Nanobody edits against a bacterial 3-keto-disaccharide hydrolase domain-containing protein

Target sequence: MAGYQSRIEAGSPAGGPAAQATPPAAPVTLFDGKSLDGWRKLGTANWHIVEDYVEASSGTGFLVTPNAYGNFHLTAEFWTDADANSGIFIRCSNPNEVTAASAYEVNIFDKRPDPQYRTGAIVNVASPKARLDAAGKWNTFEITAEGSRLVVRMNGTLMVDVMDTKFASGPIALQYGAGIVRFRNVKITPR

Starting nanobody, numbered sequentially along the chain: QVQLVESGGSLVQPGGSLRLSCAASGRTSSLQANGWFRQAPGKEREFVAAIILFYGSTNYADSAKGRFTLSRDNTKNTVYLQMNSLKPDDTAVYYCAADFANSYGERPEDYEYWGQGTQVTVSS

The predicted pose of the binder on its target:
């Protein structure tokens, strides 16, 4: 019983040569629009399910996956108003204190004054290659982490493709910081 | 959209203590981090301390560790820098900074908003 779920979904080796390729794990739905079962809530954000998405509009905090991931392809749909501050954190090396100093933060913040940190950036690692605003519509992030390579696409557009070695593994976290933020169809394929 | 006002700078003797305050006003709900920097005449602005407001956790420059304590009062939107065992080398204008990133930024460019500074003078 103990360790069954975490061994299957977590612990994919981060980094390593191509000669260590293993078969891809099956895709996992992390959030299907119906339940936050399994997600750990940090902070005071007012996460609540509406139709097929989870929304927050007040407070601050995170929804954190129970399992850790190293190498993966993650997809998530998100919707924001114009004033939102949110993000998807990957490889959260401290799952009890999620920060951009201990994780890679894929930012959601159209109105961030410094353009190097706007929507699609990996905060303090890479600025977005294109200006794409998220507000007022559903968007899709595709986030790939394979060893030290980090790739972010938004609505099909390449936003970040960078090498960084700071973090290797940890849970996924969904941030609420400000505005109205919604997530749906969060899926991960461990690699 | 965010204003920061420092207070508490003064003249003190070596070995003395001083508490600086930084009050935030305006659209403060998006702020995630505060930092303190200092600048002596003819020098670059240098990092002193940072706090992540949500967690209350802190990071300090080597020159501040063991002597300075950064804390916050979220009900007043204020952070405090308690400075003990002050030395003449601590003489500087101290600046409060704030940012939207959930991170311990150590560079001035990591912070979007800045106060106007408060002078601390430690006379020998």
């Amino acid at each position: 019983m103990a360790g069954y779920q975490s061994r299957i979904e977590a612990g994919s080796p981060a980094g390593g040569p191509a000669a260590q390729a293993t078969p891809p794990a099956a895709p996992v739905t992390l959030f299907d629009g119906k339940s936050l079962d399994g997600w750990r809530k940090l902070g005071t954000a007012n996460w609540h399910i509406v139709e097929d998405y989870v929304e927050a509009s007040s407070g601050t905090g995170f929804l954190v996956t129970p399992n850790a991931y190293g190498n993966f392809h993650l997809t998530a749909e998100f919707w924001t108003d114009a004033d939102a501050n949110s993000g998807i954190f990957i490889r959260c090396s401290n799952p009890n204190e999620v920060t951009a100093a201990s994780a890679y933060e894929v930012n959601i913040f159209d109105k961030r004054p410094d353009p190097q940190y706007r929507t699609g950036a990996i905060v303090n690692v890479a600025s977005p290659k294109a200006r794409l605003d998220a507000a007022g519509k559903w968007n899709t992030f595709e986030i790939t982490a394979e060893g030290s390579r980090l790739v972010v696409r938004m609505n099909g557009t390449l936003m970040v493709d960078v090498m960084d070695t700071k973090f290797a593994s940890g849970p996924i976290a969904l941030q609420y910081g400000a505005g109205i933020v919604r997530f749906r169809n969060v899926k991960i394929t461990p690699r | 959209q965010v204003q920061l006002v420092e207070s508490g700078g003064s003249l003190v003797q070596p070995g003395g203590s001083l508490r600086l305050s930084c009050a935030a006003s305006g659209r403060t709900s998006s702020l995630q981090a505060n930092g303190w920097f200092r600048q002596a005449p003819g020098k670059e602005r240098e990092f002193v301390a940072a706090i992540i407001l949500f967690y209350g956790s802190t990071n300090y420059a080597d020159s501040a560790k063991g002597r300075f304590t950064l804390s916050r009062d979220n009900t007043k939107n204020t952070v405090y820098l308690q400075m003990n065992s002050l030395k003449p080398d601590d003489t500087a204008v101290y600046y409060c900074a704030a940012d939207f990133a959930n991170s311990y930024g150590e560079r001035p460019e990591d912070y979007e908003y800045w106060g106007q500074g408060t002078q601390v003078t430690v006379s020998s």

All structures and effects of sequence changes here come from computational prediction, not measurement.

Mutant 1 is p.Ser30Tyr/p.Phe100Ile/p.Ser103Val. In the binder, CDR1 Ser30 grazes target Asn85 and Ala178, while CDR3 Phe100 lies against target Phe109, Arg112 and Pro113, and Ser103 meets target Ala100. Predicted affinity is down from the starting design, which is kept. The mutant cannot be placed reliably, so there are no new contacts to read and no single edit to blame.

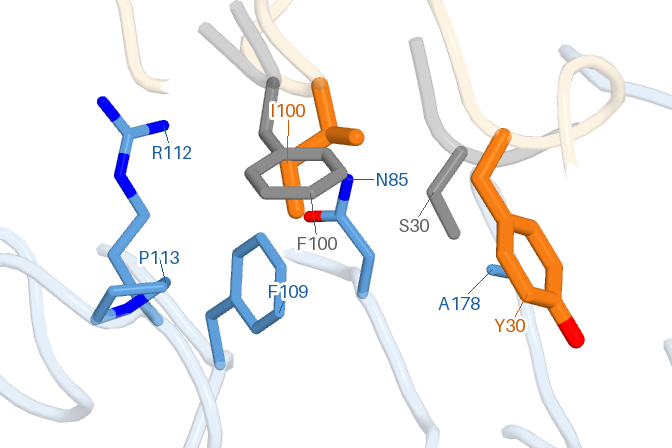
p.Phe100Ile and p.Ser30Tyr near target Asn85, Phe109, Arg112, Pro113 and Ala178, with old side chains gray, new ones orange and target residues blue. Dashes in these pictures mark polar contacts in a single prediction; only those that persist from model to model count as bonds in the text.

Mutant 2 is p.Ser103Gly, removing the side chain beside target Ala100. The binder bearing it is predicted to engage less tightly than the best design so far, still the start. Its placement is uncertain. Glycine may give up a useful contact or make CDR3 too flexible.

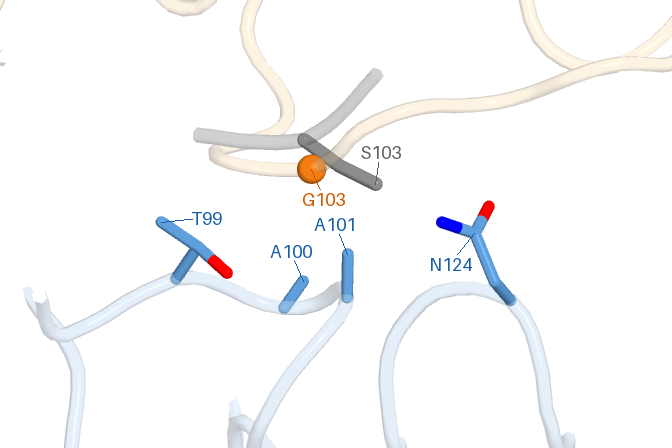
p.Ser103Gly near target Thr99, Ala100, Ala101 and Asn124.

Mutant 3 is p.Arg27Lys/p.Gln32Ser/p.Ile52Thr. Binder Arg27 forms a salt bridge with target Asp83, Gln32 brushes target Asn85, Gln175 and Gly177, and CDR2 Ile52 rests on target Thr99. The predicted effect on binding is negative, and the edits are dropped. No dependable complex emerges. All three side chains shrink, perhaps leaving the fit too loose.

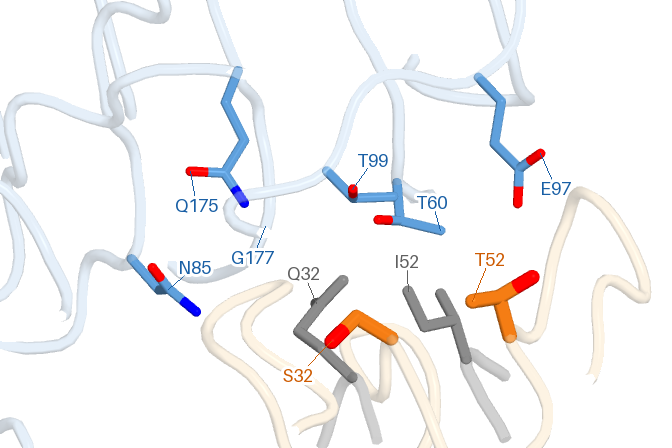
p.Gln32Ser and p.Ile52Thr near target Thr60, Asn85, Thr99 and Gln175.

Mutant 4 is p.Arg107Thr, at a CDR3 residue that only skims target Tyr117. It hurts predicted binding and is set aside. The binding mode becomes unclear, which so faint a contact does not explain.

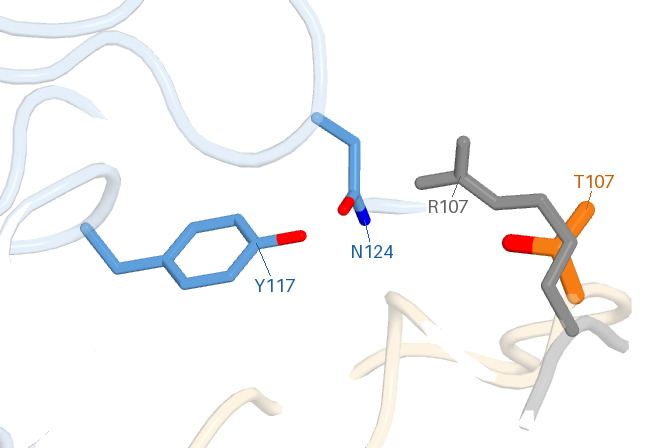
p.Arg107Thr near target Tyr117 and Asn124.

Mutant 5 is p.Phe100Ile alone, replacing the ring against target Phe109, Arg112 and Pro113. Predicted affinity is lower than for the best design so far, which stands. Again there is no trustworthy placement. Isoleucine branches close to the backbone and may fit this spot in the loop poorly.

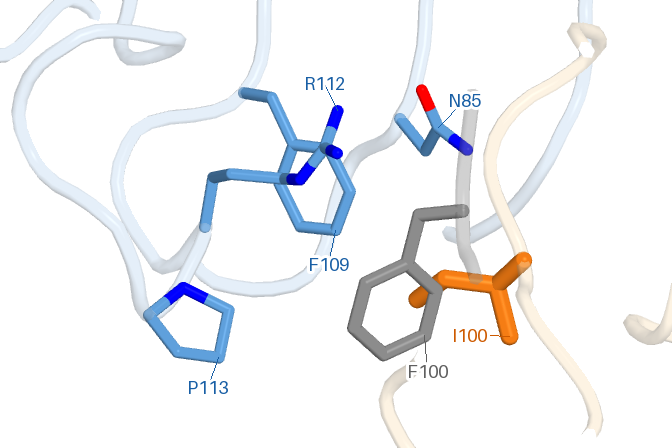
p.Phe100Ile near target Asn85, Phe109, Arg112 and Pro113.

Mutant 6 is p.Ile52Glu/p.Phe54Tyr/p.Tyr55Trp, all in CDR2. Ile52 touches target Thr99, and Phe54 covers target Gly43, Thr60 and Gly61. Tyr55 lies along target Glu97, Val98 and Thr99, hydrogen bonding to the Val98 backbone. Grafting these on loosens the predicted grip, so none is kept. The complex is poorly defined. An acid near target Glu97 or the bulkier rings could be responsible.

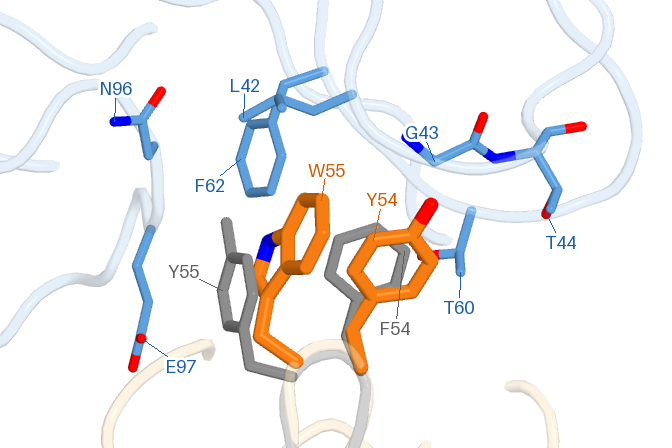
p.Tyr55Trp and p.Phe54Tyr, laid onto the earlier design's pose, near target Leu42, Gly43, Thr60, Phe62, Asn96 and Glu97.

Mutant 7 is p.Asp110Arg, at a CDR3 residue in marginal contact with target Tyr117 and Asn124. Predicted affinity is up, and this becomes the best design so far. Arg110 leans on target Asn124 and hydrogen bonds to it. The longer side chain probably reaches surface that aspartate could hardly use.

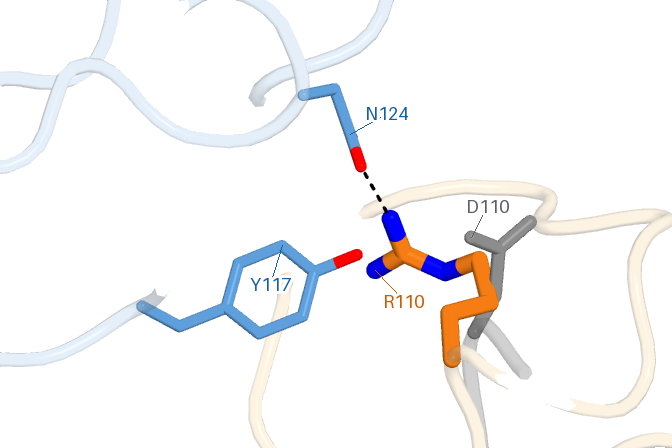
p.Asp110Arg near target Tyr117 and Asn124.

Mutant 8 is p.Asp99Val/p.Phe100Tyr/p.Ser103Thr. Binder Asp99 forms a salt bridge with target Arg112, Phe100 contacts target Phe109, Arg112 and Pro113, and Ser103 meets target Ala100. This binder is predicted to hold less tightly than mutant 7 and is dropped. Val99 finds no stable partner, Tyr100 keeps target Phe109 and Pro113 but not Arg112, and Thr103 stays on target Ala100. Binder Phe54 gains target Leu42, while Ile52 leaves target Thr99. Losing the hold on Arg112 is a plausible cause, though it is not tested separately.

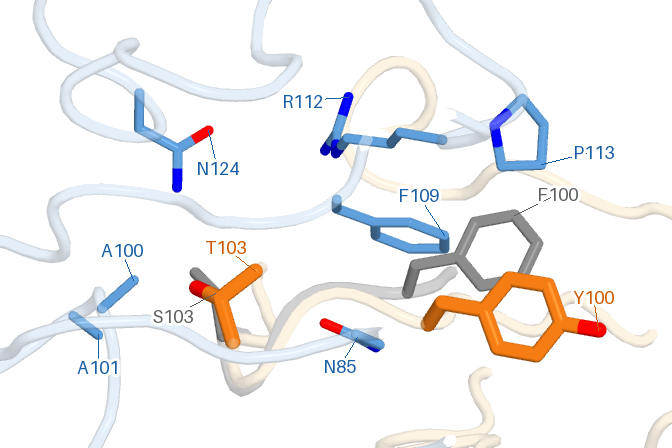
p.Phe100Tyr and p.Ser103Thr near target Ala100, Phe109, Arg112, Pro113 and Asn124.

Mutant 9 is p.Tyr55Phe, taking the hydroxyl off the ring that lines target Glu97 to Thr99 and hydrogen bonds to the Val98 backbone. The predicted effect on binding is strongly negative, and Tyr55 stays. No credible docked arrangement remains. Since only the hydroxyl is removed, its hydrogen bond is probably an anchor.

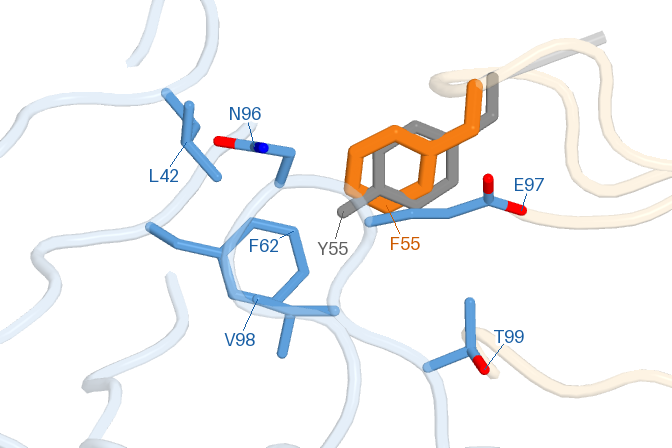
p.Tyr55Phe near target Asn96, Glu97, Val98 and Thr99.

Mutant 10 is p.Ser103Asp, again beside target Ala100. It leaves predicted binding about the same, so mutant 7 remains the best design so far. Asp103 touches target Ala100 and Ala101 and hydrogen bonds to the Ala101 backbone and to Asn124, but binder Asn102 slips off target Thr99. That loss, or the cost of stripping water from a carboxylate, may cancel the gains.

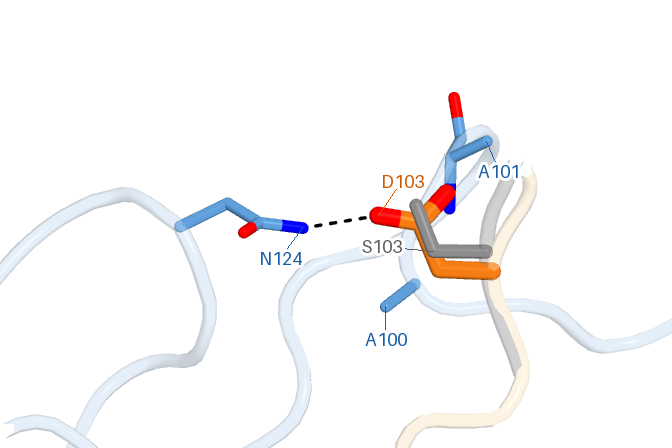
p.Ser103Asp near target Ala100, Ala101 and Asn124.

Mutant 11 is p.Ser30Tyr/p.Tyr55Leu/p.Asn102Leu. Ser30 lightly touches target Asn85, Phe109 and Ala178, and Tyr55 holds target Glu97 to Thr99. CDR3 Asn102 sits on target Thr99, hydrogen bonds to the target Val98 backbone and pairs backbones with target Ala100. Predicted affinity is far lower than for mutant 7, which is retained. The model cannot settle on a complex. Losing the Tyr55 hydroxyl could suffice, as in mutant 9, so little is learned about the other edits.

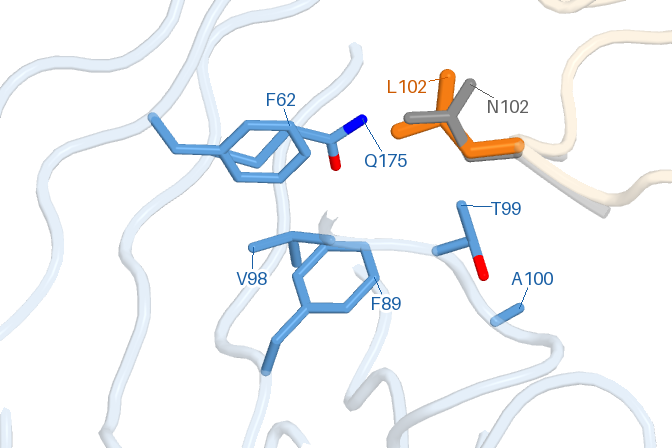
p.Asn102Leu near target Phe62, Val98, Thr99, Ala100 and Gln175.

Mutant 12 is p.Phe100Pro/p.Asn102Val/p.Ser103Asp. These CDR3 residues meet, respectively, target Phe109, Arg112 and Pro113; target Val98 to Ala100; and target Ala100. Grafting them on greatly improves the predicted grip, giving a new best design so far. Pro100 keeps target Phe109 and Arg112. Val102 gives up the bond to target Val98 but retains Thr99 and the backbone pairing with Ala100. Asp103 touches target Ala100 and hydrogen bonds to Asn124. Since p.Ser103Asp alone was neutral, the gain probably needs one or both of the other edits. Proline and valine may stiffen the loop in a shape that fits.

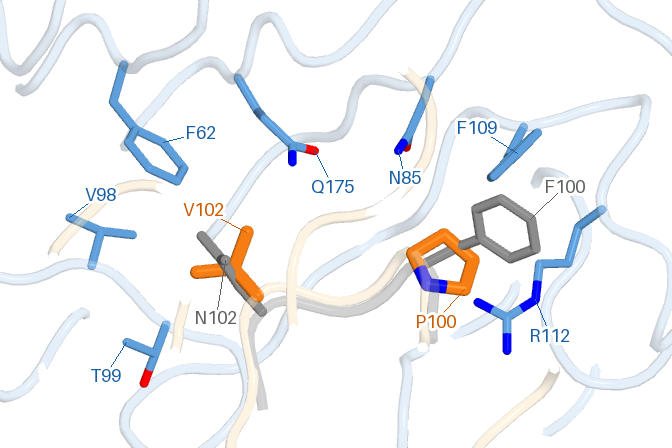
p.Asn102Val and p.Phe100Pro near target Phe62, Val98, Thr99, Phe109 and Arg112.

Mutant 13 is p.Phe54Leu/p.Pro100Asp/p.Ala101Ile. Phe54 now spans target Gly43 and Thr60 to Phe62, Pro100 contacts target Phe109 and Arg112, and binder Ala101 just reaches target Arg112 and Val123. Predicted affinity is up from mutant 12, and all three edits carry forward. Leu54 keeps only target Phe62. Asp100 lies against target Phe109 and hydrogen bonds through its backbone to Asn85, while Ile101 nestles against target Arg112, Tyr117 and Val123. Binder Gln32 gains a hydrogen bond to target Thr60, and Arg110 a backbone hydrogen bond to target Arg112. Isoleucine may fill space that alanine left empty, but the credit cannot be divided.

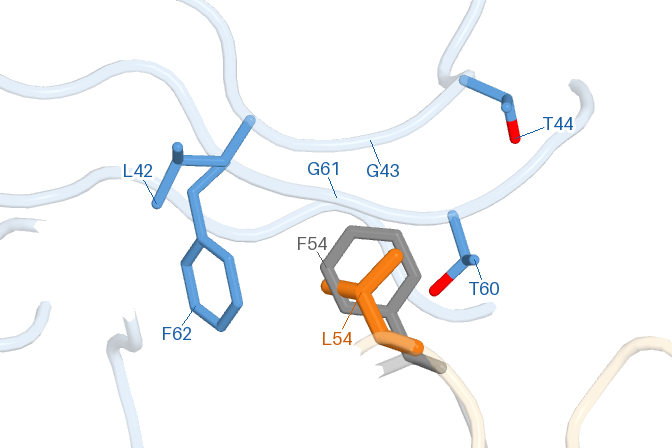
p.Phe54Leu near target Leu42, Gly43, Thr60, Gly61 and Phe62.

Mutant 14 is p.Arg27Lys/p.Ser57Pro/p.Val102Tyr. Arg27 by now only grazes target Asp83, CDR2 Ser57 hydrogen bonds to target Glu97, and Val102 holds target Thr99 and Ala100. This binder is predicted to engage far less tightly than mutant 13 and is discarded. Lys27 stays marginal, and Pro57 loses the bond. Tyr102 adds contact with target Phe62 and a hydrogen bond to Thr60, but binder Asp103 loses its packing against target Ala100 and Ala101, and Arg110 its bond to target Arg112. Proline may distort CDR2, or the large ring may displace CDR3.

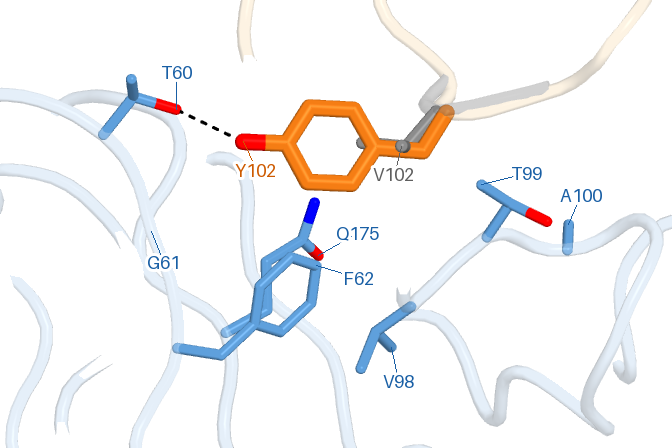
p.Val102Tyr near target Thr60, Phe62, Thr99 and Ala100.

Mutant 15 is p.Arg27His/p.Val102Leu/p.Arg110Gln. Arg27 skims target Asp83, and Val102 holds target Thr99 and Ala100. Arg110 now rests on target Tyr117 and makes its backbone bond to target Arg112, despite their like charges. The predicted effect on binding is negative, so mutant 13 stands. His27 has no lasting contact, Leu102 adds target Phe62, and Gln110 trades arginine's contacts for a hydrogen bond to target Asn124. Binder Ile52 loses target Thr99, and Ile101 loses target Arg112 and Tyr117. The lost packing probably outweighs the new contacts.

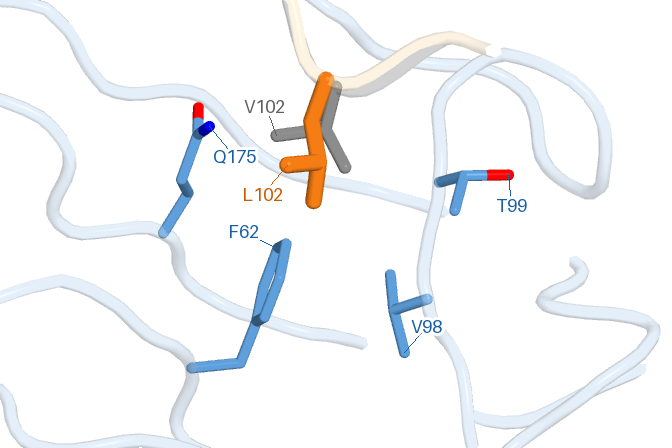
p.Val102Leu near target Phe62, Val98, Thr99 and Gln175.

The best design overall is mutant 13, carrying p.Phe54Leu/p.Phe100Asp/p.Ala101Ile/p.Asn102Val/p.Ser103Asp/p.Asp110Arg. It is predicted to bind far better than the start, with a confidently modelled interface.

Final sequence: QVQLVESGGSLVQPGGSLRLSCAASGRTSSLQANGWFRQAPGKEREFVAAIILLYGSTNYADSAKGRFTLSRDNTKNTVYLQMNSLKPDDTAVYYCAADDIVDYGERPERYEYWGQGTQVTVSS

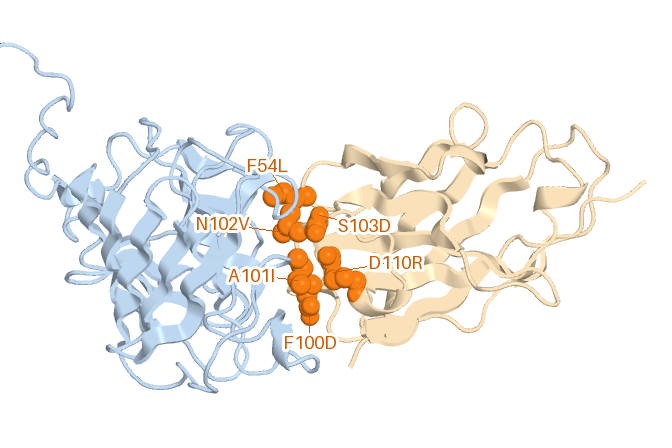
The whole final complex, with the target pale blue, the binder pale orange and side chains that differ from the start as orange spheres.

The predictions favor a binder that holds two regions of this target. Along the target loop from Glu97 to Ala101, they favor binder Tyr55 with its hydroxyl, hydrophobic Ile52, hydrogen-bonding Ser57, a compact valine at 102 that pairs backbones with the loop, and serine or aspartate at 103. Nearby, binder Leu54 meets target Phe62, and Gln32 bonds to target Thr60. Around target Arg112 and Tyr117, they favor acidic Asp99 and Glu112 for salt bridges to the arginine, hydrophobic Ile101 and the long Arg110. Binder position 100 contacts target Phe109 but needs no ring, as proline and aspartate both appear in improved designs.

The single edits to avoid are p.Tyr55Phe above all, then p.Phe100Ile, p.Ser103Gly and p.Arg107Thr. Removing the acid at 99, placing proline at 57 and enlarging 102 also look unfavorable, although these were tried only in combination. Added contacts do not by themselves raise predicted affinity, especially when existing ones are lost.